Nanobody design against a DUF433 domain-containing protein

The target is a DUF433 domain-containing protein from the Terrabacteria group. Its site spans helices and loops, mixing hydrophobic patches with charged side chains.

Target sequence: MPLPWIEKSQPEWNFLVSRPHKWRKQLYIKGTKIPASTVWSGTRTNKLTPEEAAENWDIPLKAVLEAIKYCEQNRDLLKMEALEERHLLEAAGIICEPEDSH

Starting nanobody (VHH): QVQLQESGGGLVQPGGSLRLSCTASESIGGLRIMGWYRQISGKERELVARIRNFDGRTDYSDSVKGRFTITRDNTKNTVYLQMNSLKRGDTAVYYCNAVEFDYDGLEQIWGQGTQVTVSS

Numbering runs sequentially along each chain and follows no antibody scheme. All structures and effects on binding are computational calls from a model's assessment of the interface, not measurements.

At the start, the binder's CDR1 forms salt bridges from E26 to target K33 and from R32 to target E85 and E99. CDR2 lies against target T38, S41 and T45. CDR3 reaches the target loop from P20 to W23 and the hydrophobic residues L88, L89 and I94.

Against the target, R57->S/Y103->L makes for a worse predicted binder. In CDR2, R57 has a salt bridge to target E97, while Y103 in CDR3 rests against the target's N-terminus and P20, H21 and K22. The variant has no reliable placement, and the loss of the charge cannot be separated from that of the ring. The starting design is kept.

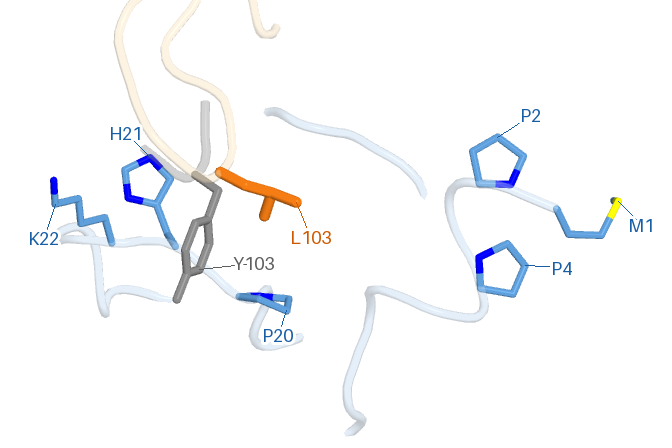
Y103->L near target P2, P20, H21 and K22, with the old side chain gray, the new one orange and target residues blue. The close-ups each come from a single predicted structure, whose polar contacts are dashed; the text goes by what most predictions agree on, which may be fewer bonds.

When F101->Y is modeled, the complex is destabilized. This CDR3 phenylalanine sits among target W23, E85, L88 and L89. Tyrosine adds only a hydroxyl, yet the model can no longer place the binder with confidence. The largely hydrophobic pocket may lack room for a longer, polar tip.

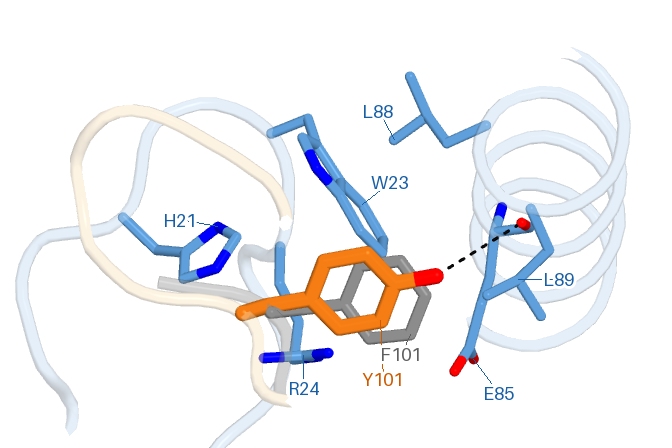
F101->Y among target W23, R24, E85, L88 and L89.

There is reason to expect that D104->Y makes binding neither stronger nor weaker. Either side chain at this CDR3 position only grazes target K22, so the ring finds little to cover. Binder R32 and F54 lose contact with target E99, at no evident cost. The starting design stays.

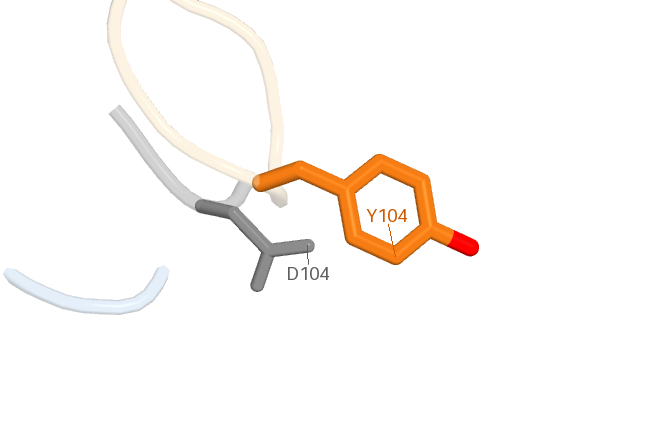
D104->Y, with no target residue near enough to be drawn.

From what the model says, G29->T likely has little effect on binding. The CDR1 glycine lies just within reach of target I34, T38 and W57. Threonine settles against I34, but binder R32 and F54 give up some contacts, which may offset the gain. The change is not kept.

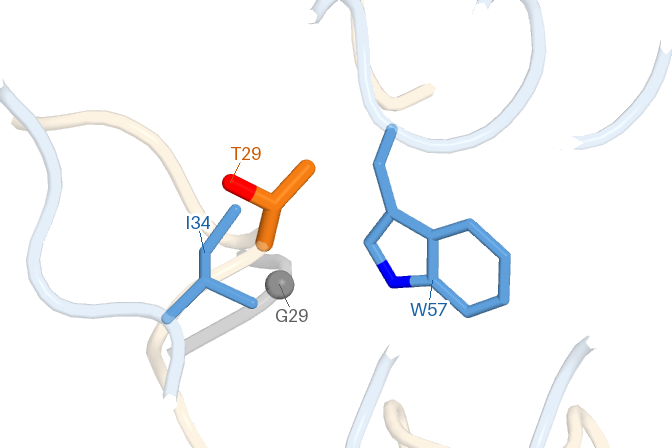
G29->T beside target I34 and W57.

Compared with the best design so far, the binder carrying G29->F shows a predicted loss of affinity. No dependable pose emerges. Since threonine is tolerated here, the space by target I34 and W57 probably admits a small side chain but not a ring.

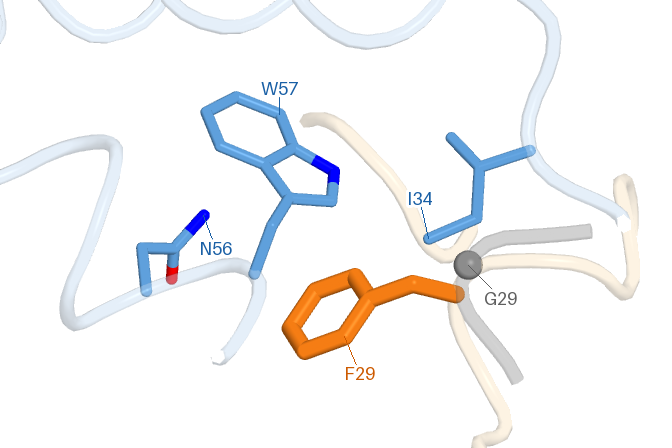
G29->F beside target I34, N56 and W57.

As a result of Y103->H/L106->A, predicted affinity decreases. Both changes shrink CDR3 side chains: Y103 covers target P20 to K22, and L106 covers target L88, L89 and A92. Less buried surface is a plausible cause, but the new pose is uncertain and neither change can be singled out.

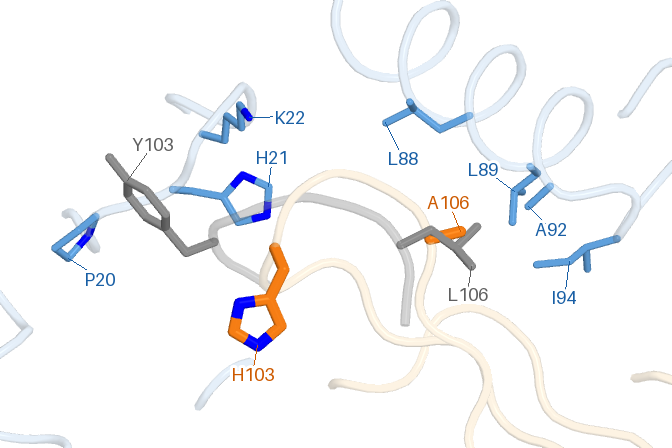
Y103->H/L106->A with target P20, H21, K22, L88, L89 and A92.

Against the target, N53->I makes for a far better predicted binder. The CDR2 asparagine has no lasting contact, whereas isoleucine packs against target W57. A branched hydrocarbon suits the tryptophan ring, and burying the two together likely explains the gain. Nearby, binder R50 and R57 pick up contacts with target C96 and E99, while CDR3 loosens at target K22 and L88. This becomes the best design so far.

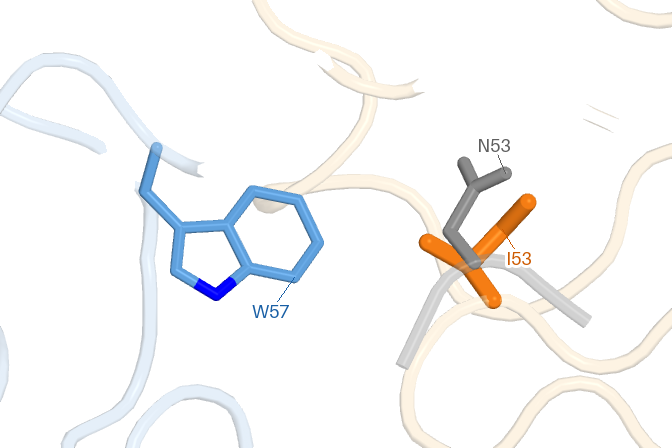
N53->I next to target W57.

When I28->Q is modeled on that design, the complex is essentially unaffected. The CDR1 isoleucine only skims target W57. With glutamine, the residue lies against target K33 and makes a backbone hydrogen bond to it, but framework residues N74 and T75 lose packing on target W57 and N56. The trade appears even, and I28 stays.

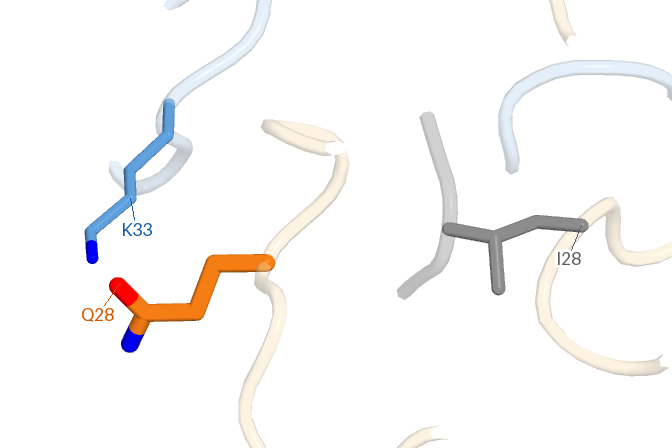
I28->Q near target K33, with the old binder laid onto the new pose.

F54->Y is expected to leave binding about as strong as before. Both CDR2 rings rest on target T38 and S41, and the hydroxyl adds a hydrogen bond to target E99. Binder R52 meanwhile loses its salt bridge to that glutamate, so one polar contact may simply replace another. The change is not kept.

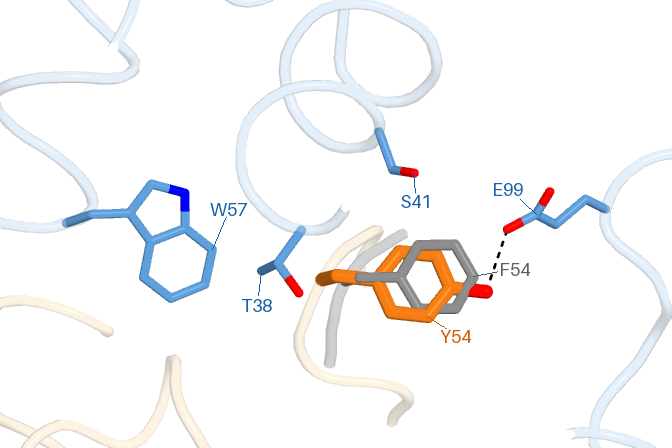
F54->Y with target T38, S41 and E99.

According to the model, F101->R likely diminishes binding. Arginine forms a salt bridge with target E85 and touches R24 and P35, but gives up the ring's packing on target W23, L88 and L89, and the pose shifts. It also brings a positive charge close to target R24. Repulsion and lost packing probably outweigh the new ion pair.

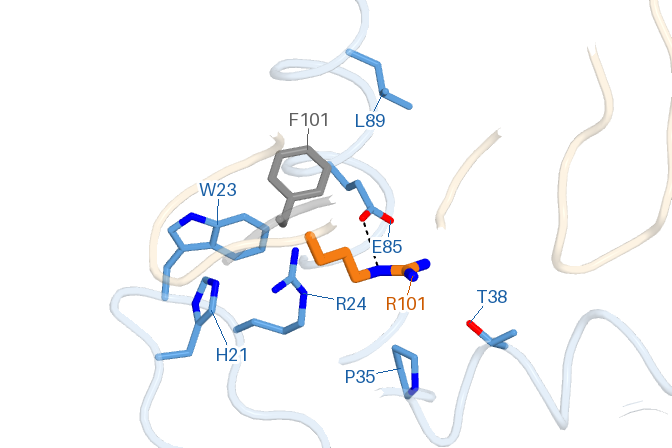
F101->R among target W23, R24, P35 and E85.

Compared with the best design so far, the binder carrying R57->N shows no real change in predicted affinity. The arginine now hydrogen bonds to the backbone of target P98 and lies against E99, while asparagine touches target E97 instead. This acidic stretch seems not to require a positive partner here. R57 stays.

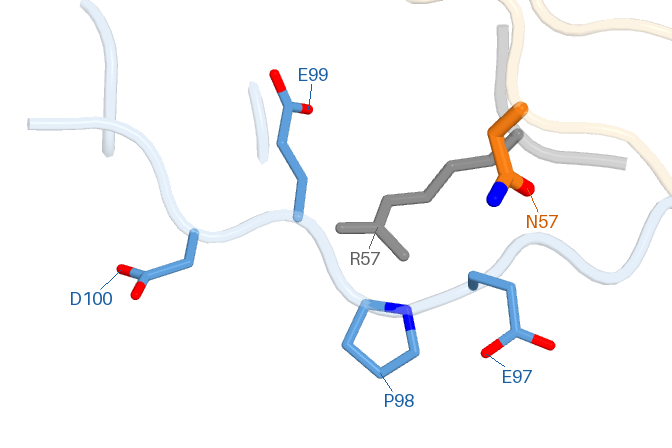
R57->N along target E97, P98 and E99.

As a result of G29->Y, predicted affinity decreases sharply. The ring does pack on target I34 and W57, but binder R57 and D59 lose their contacts with target E99 and C96. Together with the phenylalanine result, this suggests that bulk here disturbs how the binder sits, even when it adds local contact.

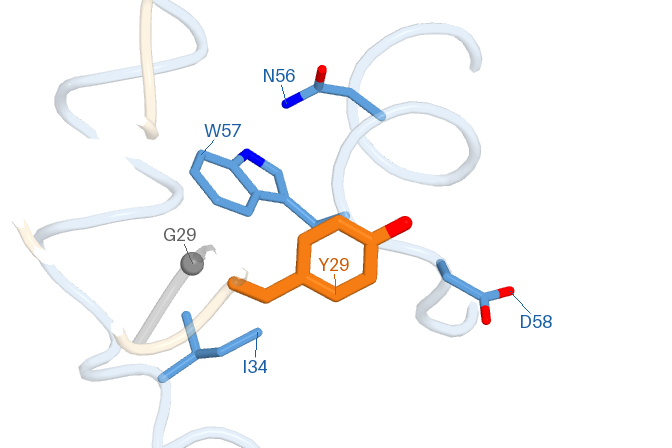
G29->Y among target I34, N56, W57 and D58.

Against the target, D102->S makes for a binder predicted to be about the same. This CDR3 residue hydrogen bonds to target H21 through its backbone, which serine does equally well. That probably explains why the charge is dispensable. The change is not kept.

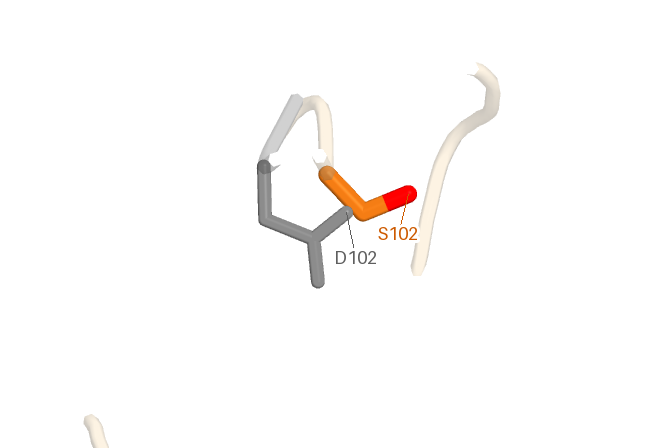
D102->S, with no target residue close enough to appear.

When R57->E is modeled, the stability of the complex hardly moves. Glutamate loses the hydrogen bond to target P98 and only brushes E99. That even a charge reversal is tolerated beside these acidic residues suggests position 57 contributes little in this design. R57 is again retained.

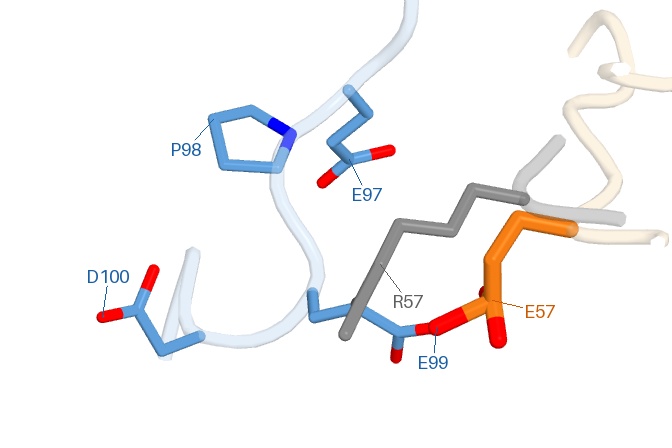
R57->E along target E97, P98, E99 and D100.

There is reason to expect that F101->L makes binding stronger. Leucine keeps the contact with target W23 and adds R24, while letting go of E85, L88 and L89. Binder Y103 gains backbone hydrogen bonds to target H21 and K22. A smaller hydrophobic side chain may let CDR3 settle more closely on this loop, which also fits the poorer predictions for tyrosine and arginine. The best design so far now carries I53 and L101.

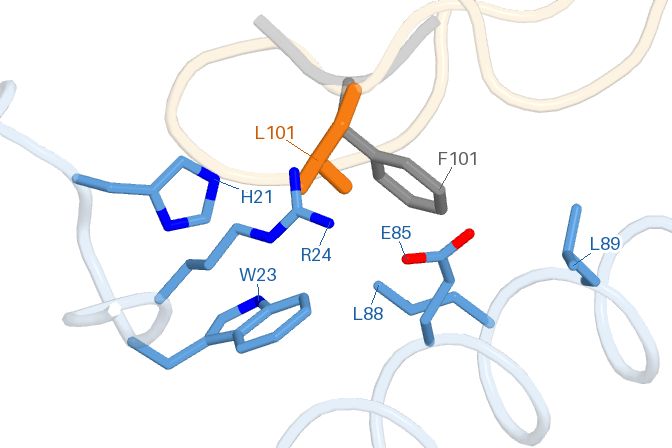
F101->L among target H21, W23, R24, E85, L88 and L89.

From what the model says, S27->Y/G30->M likely diminishes binding greatly. These small CDR1 residues sit at the edge of contact, S27 with target I34 and W57, and G30 with target K33 and I34. With both enlarged, the model finds no convincing pose. Crowding or altered loop shape could be responsible, from either change or both.

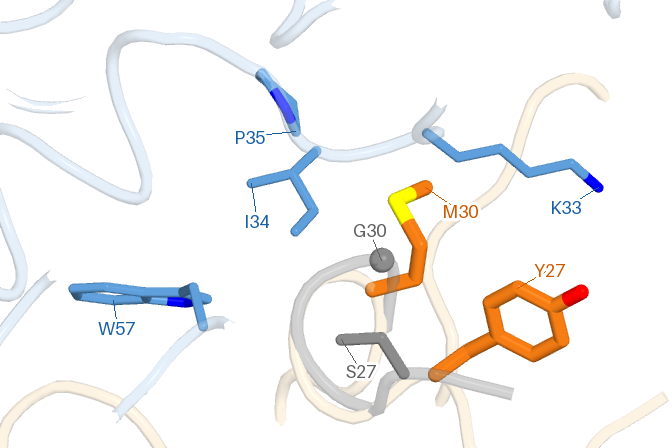
S27->Y/G30->M near target K33, I34, P35 and W57.

Compared with the best design so far, the binder carrying G30->S/R32->A shows a predicted loss of affinity. Serine adds contact with target K33, but alanine cannot make the arginine's salt bridge to target E85 or its hydrogen bond to T38. Binder I53 also comes off target W57. Losing the arginine is a plausible cause, though it is not tested alone.

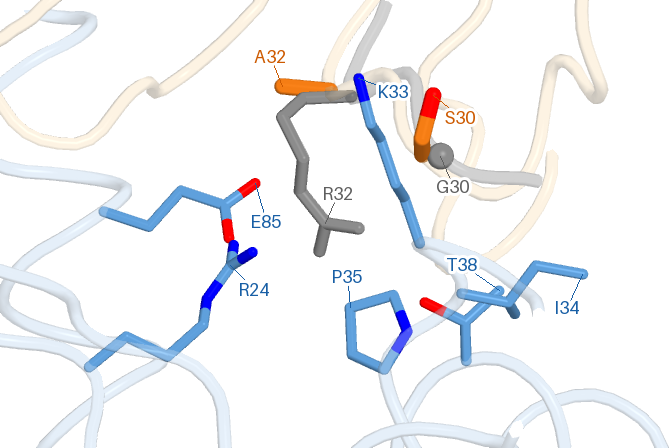
G30->S/R32->A with target R24, K33, T38 and E85.

As a result of F54->A/L106->V, predicted affinity increases. Alanine still touches target T38 but leaves S41, and valine keeps the packing on target L88 and L89. Binder R50 gains a hydrogen bond to the backbone of target I94, and L101 now reaches target E85. Trimming may allow a closer fit, though neither change can take the credit alone. Both are kept.

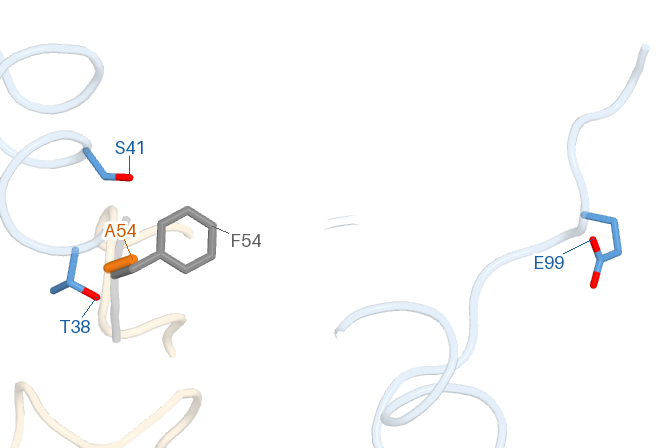
F54->A near target T38, S41 and E99.

The best design overall carries N53->I/F54->A/F101->L/L106->V. It is predicted to bind far better than the starting nanobody, with a confidently modeled interface.

Final sequence: QVQLQESGGGLVQPGGSLRLSCTASESIGGLRIMGWYRQISGKERELVARIRIADGRTDYSDSVKGRFTITRDNTKNTVYLQMNSLKRGDTAVYYCNAVELDYDGVEQIWGQGTQVTVSS

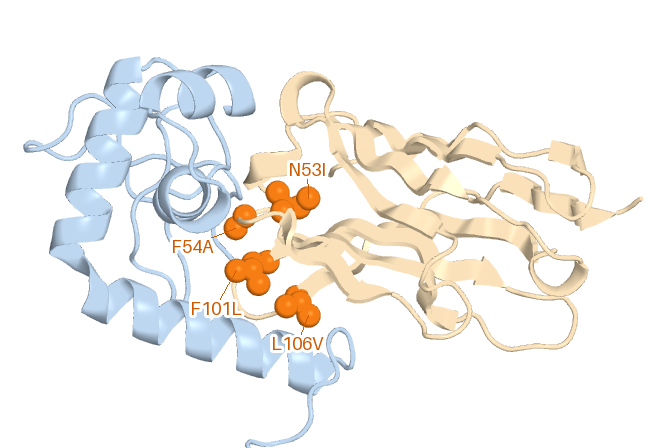
The final complex, with the target pale blue, the binder pale orange and side chains that differ from the start as orange spheres.

For this target, the predictions favor compact hydrophobic side chains at a few binder positions. The clearest are isoleucine at 53, against target W57, and leucine at 101, against target W23, R24 and E85. Valine at 106, on target L88 and L89, and alanine at 54, on target T38, are favored as a pair.

They also favor keeping binder R32, paired with target E85 and T38, and Y103, along target P20 to K22, although the evidence for both comes from double changes. The salt bridge from binder E26 to target K33 and the contacts of binder R50, V99 and Q108 with target I94 complete much of the interface but are untested. Binder positions 28, 57, 102 and 104 tolerate the single substitutions tried, and extra polar contacts alone bring no reliable predicted gain. The changes to avoid are aromatic rings at 29, enlarging 27 and 30 together, and tyrosine or arginine at 101.